How can an antibody grip a patch made largely of small aliphatic side chains and exposed backbone, with only a few charges? That is the problem posed by this site on an ABM domain-containing protein from an Actinomycetes bacterium. Its nonpolar surface needs close cover, while any peptide group shielded from water needs a new hydrogen-bond partner.

Target sequence: MILIAGSFPVDGTKREAIIEATSAVRVATLAEDGCFEYRFSFACDDDNTVLIFEEWRDQEALTAHFSTPHLAAFQGQMVQFLVGAPSIDRYEASSKGTLR

Starting antibody Fv: VH: DVQLQESGPSLVKPSQTLSLTCSVTGDSVKKGDWSWIRKFPGNRLEYMGYVDHKGKTYYNPSLKSRISITRDTSKNQYYLDLNSVTTEDTATYYCANRYGNYWGQGTLVTVSA VL: DIVLTQSPATLSVTPGNSVSLSCRASQSVKKYLHWYQQKSHESPRLLIKFVKLKLSGIPSRFSGSGSGTDFTLSINSVETEDFGMYFCQQSKKLPSTFGGGTKLEIK

Predicted starting complex, target first:
Amino acid sequence: MILIAGSFPVDGTKREAIIEATSAVRVATLAEDGCFEYRFSFACDDDNTVLIFEEWRDQEALTAHFSTPHLAAFQGQMVQFLVGAPSIDRYEASSKGTLR
Amino acid sequence: DVQLQESGPSLVKPSQTLSLTCSVTGDSVKKGDWSWIRKFPGNRLEYMGYVDHKGKTYYNPSLKSRISITRDTSKNQYYLDLNSVTTEDTATYYCANRYGNYWGQGTLVTVSA
Amino acid sequence: DIVLTQSPATLSVTPGNSVSLSCRASQSVKKYLHWYQQKSHESPRLLIKFVKLKLSGIPSRFSGSGSGTDFTLSINSVETEDFGMYFCQQSKKLPSTFGGGTKLEIK
């Protein structure tokens, strides 16, 4: 399983437009084969930080995601809101379970 | 769609104050960060400063205390005042949002006796 | 202040050919480097933020690369609407500064 976690420094004064763009790409991405989670959040302590968390079945599913028109559209929209370079990392997880 | 439009005099005498207005439509001046940038003869661009959505300002040190950027959120406008101008202040002046997404058309201001 | 040096000052190209425009910073700006286009009698237009991130509506023939102090804007198969001035800008350190520009003109 592939996990993606990262942050986007943004112009938080554009909160409504950011929510609209991220909601649209989330809906489309959750319909992709092999997408288990695809969520944007604002940081609780920083109105100018958007966080992303994704869960993908495997690299094949994630690679197919990179070619989708909804991701391309979102990336073009999101650039206008960026005020710093994004930081997004990929993790390989051997297993997922409840935190006990 | 966000639009910015500069207005003000095209000719200013040395030692006077250059005063320009930027009128914003399609976005709220109160909720955004707004800048002034100028382009000298010879295509050199200078970032003059900005006012943020909290009303705080940043000014380029090259302009020292000559510059003031203010806003009137009820008119959805923000302003540039540049004191004690010389012929070296002759430039095309642009308003733009802080991050360069939206620019006005620019207005040429000539400083001449 | 961080000085951005653009080269060449003028670049003459036949439409259909590819070009690369250079921007060098006097100290590291990491990835805080942006590219603008300005055509005659127009306002600057932001093309690329943070080295390589294209704004919506920017043609695929434009791309950016580099990091630190050396940056490149590439235009593959230049079209007639691409002629004009190109400026780099850094936003790593205040005051933000611009390069002196490269004029892209028809050969």

All structures and outcomes here are computed, not measured. H: and L: mark the binder's heavy and light chains, each numbered sequentially, and target residues have no prefix. Each round modifies the incumbent, the best design so far.

## Round 1

What do H:Tyr99Pro, L:Tyr32Arg and L:Phe50Tyr do to the starting design?

Result: The variant ranks far worse. Originally, H:Tyr99 rests against Asp11 and Val83, L:Phe50 covers the loop from Leu82 to Ala85, and L:Tyr32 grazes that loop. The variant cannot be placed reliably, so explanations are inferences: proline removes an aromatic surface, while the other replacements bring polar groups to a mostly nonpolar stretch.

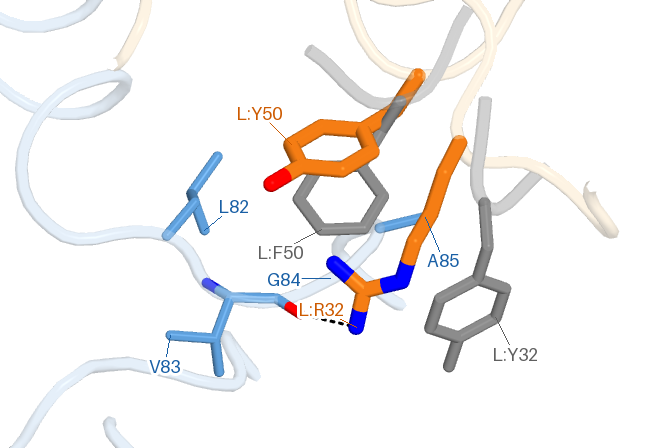
L:Phe50Tyr and L:Tyr32Arg beside Leu82 to Ala85, with old side chains gray, new ones orange and target residues blue. Each close-up shows one of several predicted models, with close polar atoms joined by dashes; a bond that most other predictions lack is treated as absent in the text.

## Round 2

How do H:Tyr99Lys, H:Tyr102Asn and L:Tyr32Leu fare?

Result: They are predicted to destabilize the complex greatly, and no dependable arrangement emerges. H:Tyr102 only brushes Gln80 and L:Tyr32 is similarly peripheral, so losing the H:Tyr99 ring against Asp11 and Val83 seems the likeliest cause.

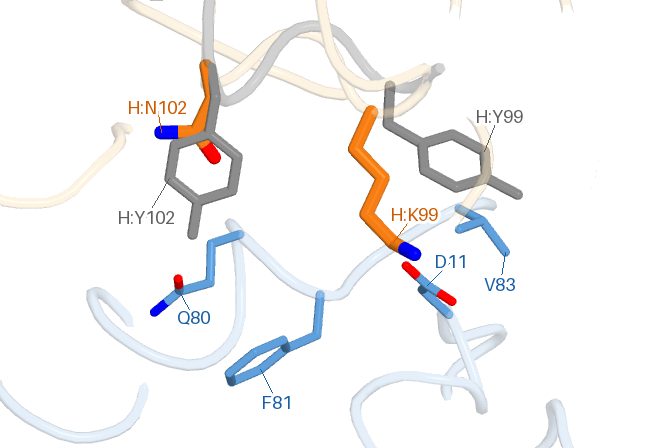
H:Tyr99Lys and H:Tyr102Asn, overlaid on the incumbent's pose, near Asp11, Gln80, Phe81 and Val83.

## Round 3

What follows from H:Gly32Ala, H:His53Leu and L:Tyr32Phe?

Result: The design scores far below the incumbent, and its contacts are uncertain. Leucine replaces a polar ring that lies against Thr13. H:Gly32 has no steady target contact, but glycine permits tight spacing and backbone shapes that alanine may disturb.

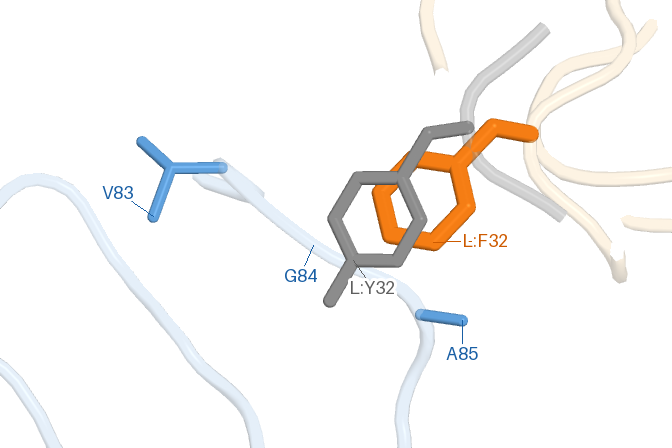
L:Tyr32Phe beside Val83, Gly84 and Ala85.

## Round 4

What happens with L:Tyr32Val, L:Phe50Tyr and L:Leu55Phe?

Result: The set is expected to reduce affinity sharply. L:Leu55 normally meets Val79, where a rigid ring may fit poorly, and the added hydroxyl at L:50 could be buried without a partner. With no trustworthy model of the variant, neither idea is confirmed.

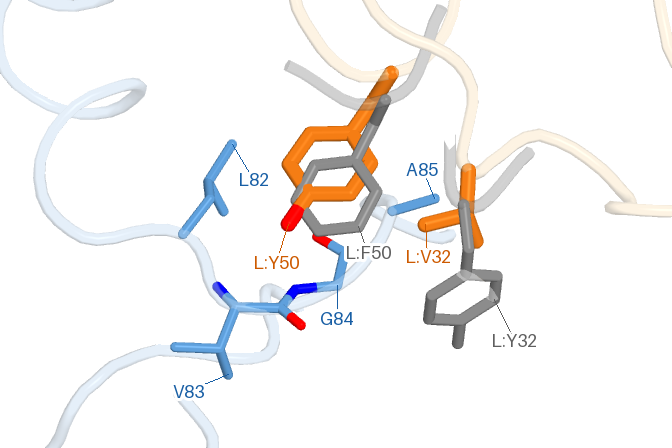
L:Phe50Tyr and L:Tyr32Val along Leu82 to Ala85.

## Round 5

How does the complex respond to H:Gly32Thr, L:Phe50Tyr and L:Ser56Tyr?

Result: The combination is computed to be strongly unfavorable, with no clear binding geometry. In the incumbent, L:Ser56 sits against Gly76 and their backbones share a hydrogen bond. So close an approach to a helix may leave little room for tyrosine, though either accompanying replacement could also be responsible.

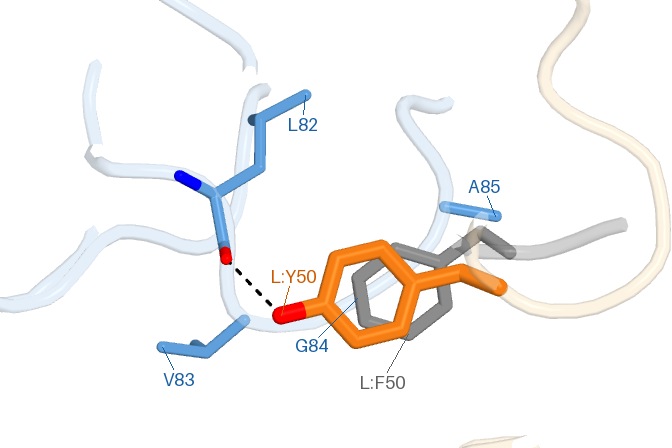
L:Phe50Tyr next to Leu82, Val83, Gly84 and Ala85.

## Round 6

What is the effect of H:Asn101Gly, L:Lys49Gln and L:Leu53Tyr?

Result: This variant ranks far worse, and its placement is unresolved. The framework residue L:Lys49 donates hydrogen bonds to the backbone of Val79, Gln80 and Leu82. Its positive charge suits the carbonyls exposed at a helix end, which neutral glutamine probably serves less well. Glycine also removes the H:Asn101 amide that bonds to the Gln80 backbone, while tyrosine adds bulk where L:Leu53 meets Val79 and Pro86.

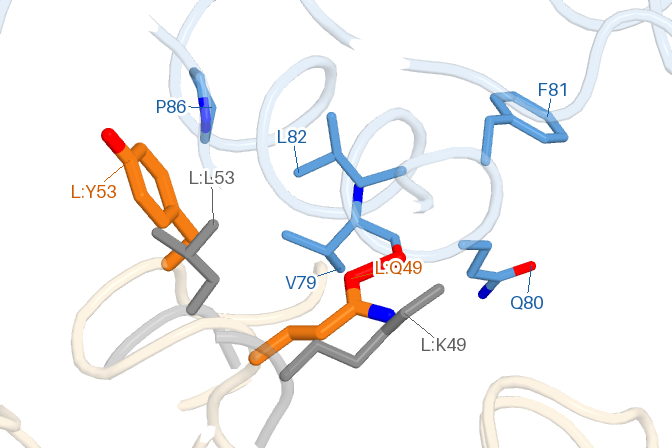
L:Lys49Gln and L:Leu53Tyr with Val79 to Leu82 and Pro86.

## Round 7

Where do H:Tyr99Asp, L:Phe50Trp and L:Ser56Lys leave the design?

Result: It scores far below the incumbent. The new contacts cannot be read with confidence, but aspartate would put a negative charge near Asp11. Tryptophan may be too large for the space over Leu82 to Ala85, and lysine too long beside Gly76.

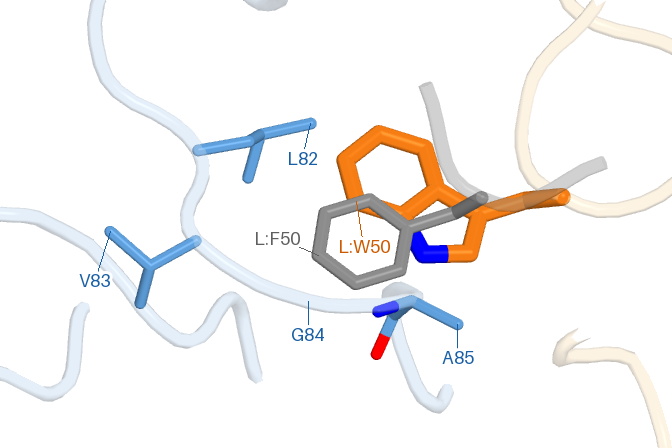
L:Phe50Trp beside the Leu82 to Ala85 loop.

## Round 8

What comes of L:Lys49Gly, L:Phe50Tyr and L:Lys54Ala?

Result: They are predicted to destabilize the complex severely, leaving no credible docking. L:Lys54 only skims Gly76 and Val79. Losing the L:Lys49 hydrogen bonds while altering the neighboring ring probably matters more.

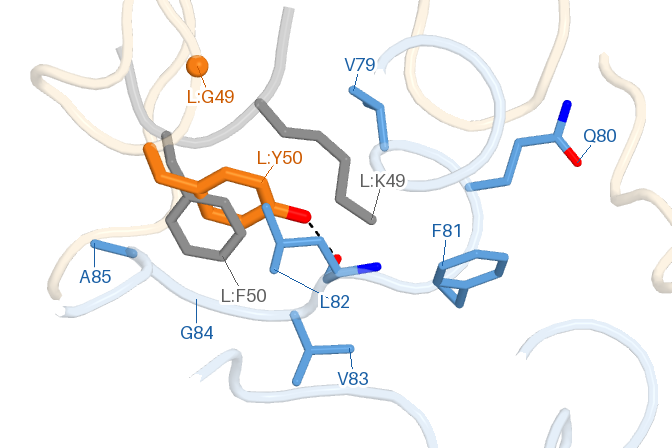
L:Phe50Tyr and L:Lys49Gly along Val79 to Ala85.

## Round 9

How do L:Phe50Ser, L:Leu53Ile and L:Ser56Asn compare with the incumbent's residues?

Result: Together they are computed to be highly unfavorable, and the binder's position becomes uncertain. Serine is too small to span the loop as phenylalanine does, a plausible main cost. The subtler changes near Val79, Pro86 and Gly76 cannot be judged separately.

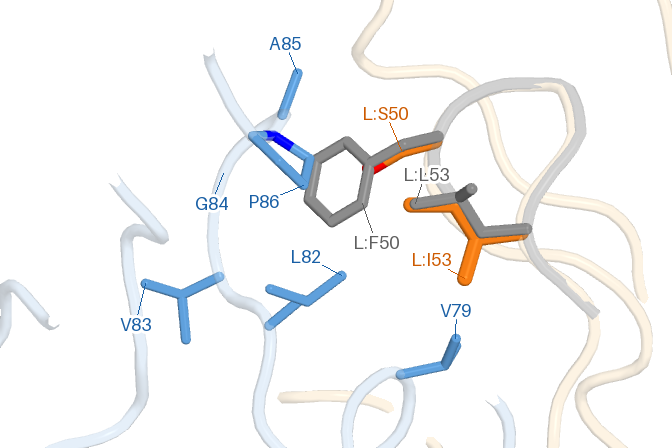
L:Phe50Ser and L:Leu53Ile, overlaid on the incumbent's pose, near Val79 and Leu82 to Pro86.

## Round 10

What happens with H:Asp33Ser, L:Lys52Ser and L:Leu94Lys?

Result: The design ranks better and becomes the incumbent, carrying all three replacements forward. None of these positions contacts the target steadily before or after, and the backbone hydrogen bond between L:Ser56 and Gly76 is lost. The contacts do not explain the gain.

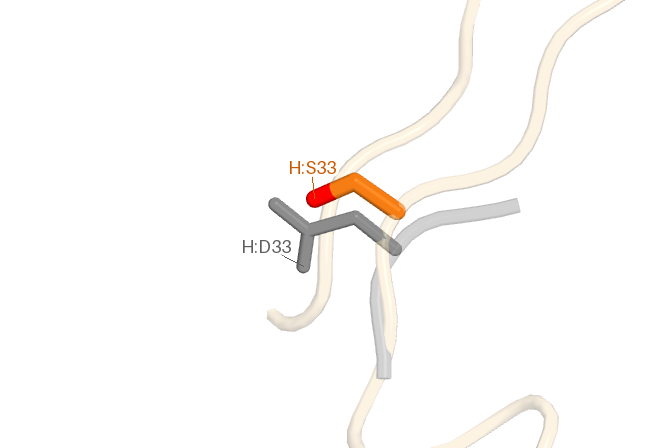
H:Asp33Ser, with no target residue near enough to draw.

## Round 11

What do H:Asp27Gly, L:Phe50Ile and L:Lys54Leu do?

Result: They are expected to reduce affinity greatly, and no reliable complex is modelled. Glycine cannot keep the salt bridge between H:Asp27 and Lys14. Isoleucine is nonpolar but lacks the flat face that likely suits L:Phe50 to the backbone around Gly84. L:Lys54 has little contact to lose.

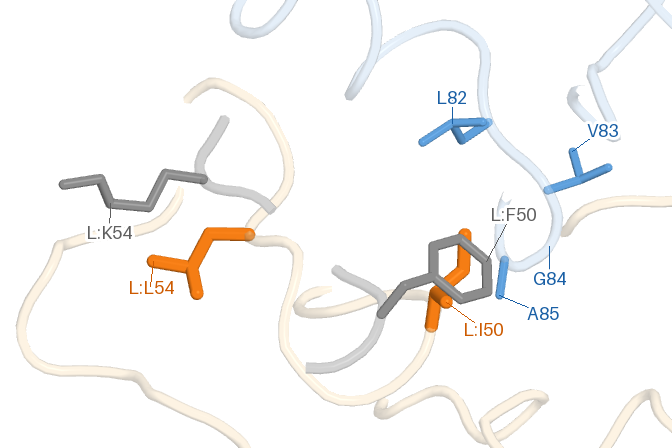
L:Phe50Ile and L:Lys54Leu with Leu82 to Ala85.

## Round 12

How do H:Arg98Asn, L:Tyr32Ser and L:Leu55Met fare?

Result: The variant scores above the incumbent and succeeds it, with all three replacements kept. L:Met55 preserves the contact with Val79, and its flexible, nonpolar chain may fit there more easily. L:Ser32 gives up the packing that the tyrosine has by now made with Gly84 and Ala85, while H:98 has no steady contact in either form.

Elsewhere, H:Gly32 gains a backbone hydrogen bond to Thr13, H:Lys31 trades its own for packing on that residue, and H:Asn101 settles against Gln80. L:Leu53 loses touch with Val79. The gain may reflect this wider adjustment, and no single replacement can be credited.

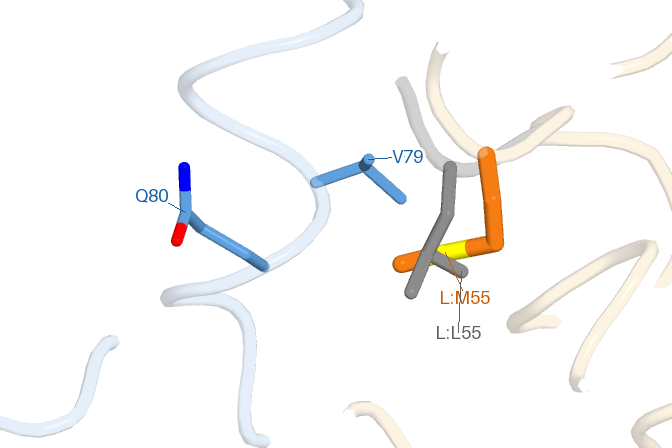
L:Leu55Met beside Val79 and Gln80.

## Round 13

What follows from H:Lys31Asp, L:Lys54Leu and L:Ser91Thr?

Result: The design ranks about level, so the incumbent stays. H:31 lies against Thr13 with either charge, suggesting that charge matters little to this contact. L:54 still only grazes Val79, and L:91 remains without steady contact. Since L:Lys54Leu is tolerated here, the other replacements in round 11 look more responsible for that loss.

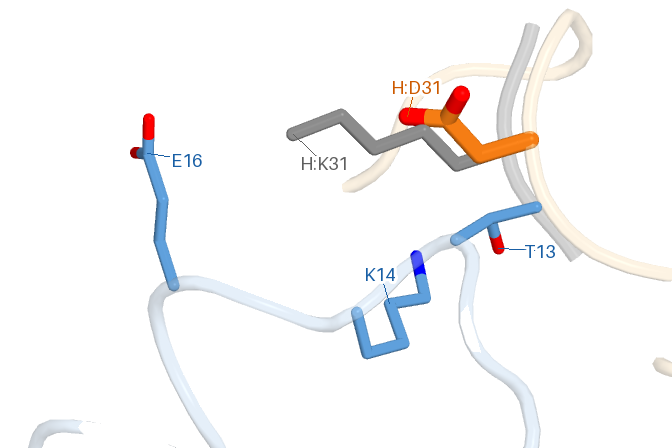
H:Lys31Asp near Thr13, Lys14 and Glu16.

## Round 14

What is the effect of H:Asn98Arg, L:Ser32Asp and L:Lys94Glu?

Result: The set is computed to be roughly neutral and is not kept. L:Asp32 just reaches Ala85, while H:98 and L:94 still lack steady contacts. The backbone bond to Thr13 returns from H:Gly32 to H:Lys31, and the packing gained in round 12 disappears. H:98 may therefore influence these contacts indirectly, though they seem not to decide the ranking.

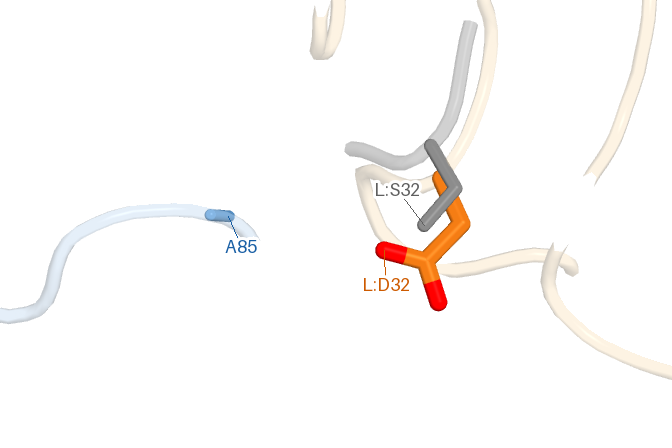
L:Ser32Asp beside Ala85.

## Round 15

How does the complex respond to H:Tyr99Phe, L:Phe50His and L:Leu53Phe?

Result: These replacements are predicted to destabilize it greatly, and its geometry is left in doubt. H:99 loses its hydroxyl at the Asp11 and Val83 contact, L:50 becomes smaller and more polar, and L:53 grows beside Pro86. Aromatic character alone appears insufficient.

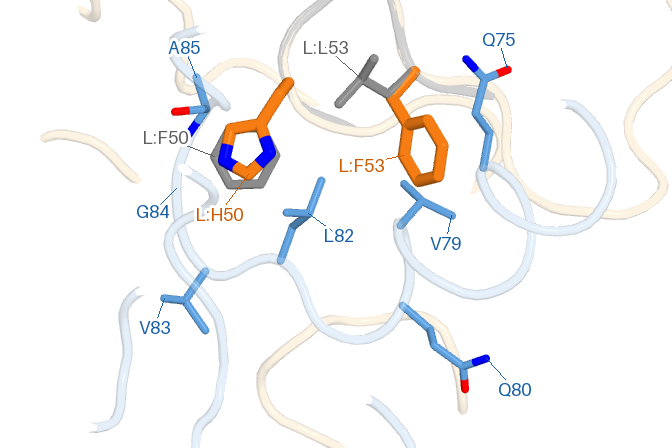
L:Phe50His and L:Leu53Phe, overlaid on the incumbent's pose, near Gln75, Val79, Gln80 and Leu82 to Ala85.

## Round 16

What comes of H:Gly32Ser, H:Tyr99Leu and L:Lys49Val?

Result: The variant scores far below the incumbent and has no convincing placement. Valine cannot supply the lysine's hydrogen bonds to the target backbone. Leucine may cover Asp11 and Val83 less well than tyrosine, and serine could disturb the H:Gly32 backbone bond to Thr13.

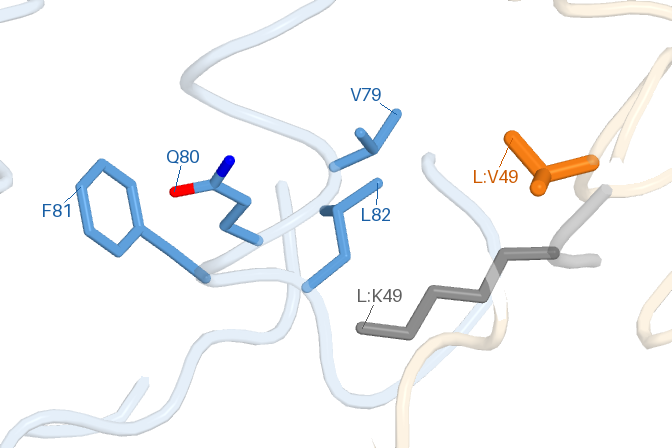
L:Lys49Val beside Val79, Gln80, Phe81 and Leu82.

## Which design ranks highest?

The round 12 design is the overall best and ranks far better than the start, with moderate confidence in its predicted interface. It carries H:Asp33Ser, H:Arg98Asn, L:Tyr32Ser, L:Lys52Ser, L:Leu55Met and L:Leu94Lys.

Final sequence: VH: DVQLQESGPSLVKPSQTLSLTCSVTGDSVKKGSWSWIRKFPGNRLEYMGYVDHKGKTYYNPSLKSRISITRDTSKNQYYLDLNSVTTEDTATYYCANNYGNYWGQGTLVTVSA VL: DIVLTQSPATLSVTPGNSVSLSCRASQSVKKSLHWYQQKSHESPRLLIKFVSLKMSGIPSRFSGSGSGTDFTLSINSVETEDFGMYFCQQSKKKPSTFGGGTKLEIK

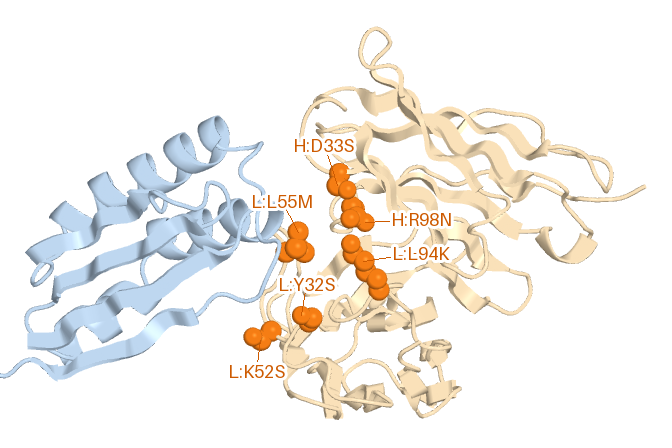
The whole final complex, with the target pale blue, the binder pale orange and side chains that differ from the start as orange spheres.

## What does this target want from a binder?

The predictions favor lysine at L:49 to meet the backbone of Val79, Gln80 and Leu82, phenylalanine at L:50 to cover Leu82 to Ala85, tyrosine at H:99 against Asp11 and Val83, and glycine at H:32 beside Thr13. Every large loss alters at least one of these four, although none is tested alone.

Around them, the favored design places nonpolar L:Leu53 on Pro86, flexible L:Met55 on Val79 and small L:Ser56 on Gly76. Polar H:Asn101 and H:Tyr102 hydrogen-bond to Gln80, acidic H:Asp27 pairs with Lys14, and H:Lys31 and H:His53 rest against Thr13.

The predictions favor exploring the margins, such as L:32, L:94 and H:98, where several side chains are tolerated. They argue against removing the L:49 amine, changing the size or polarity of the rings at L:50 and H:99, or adding a side chain at H:32.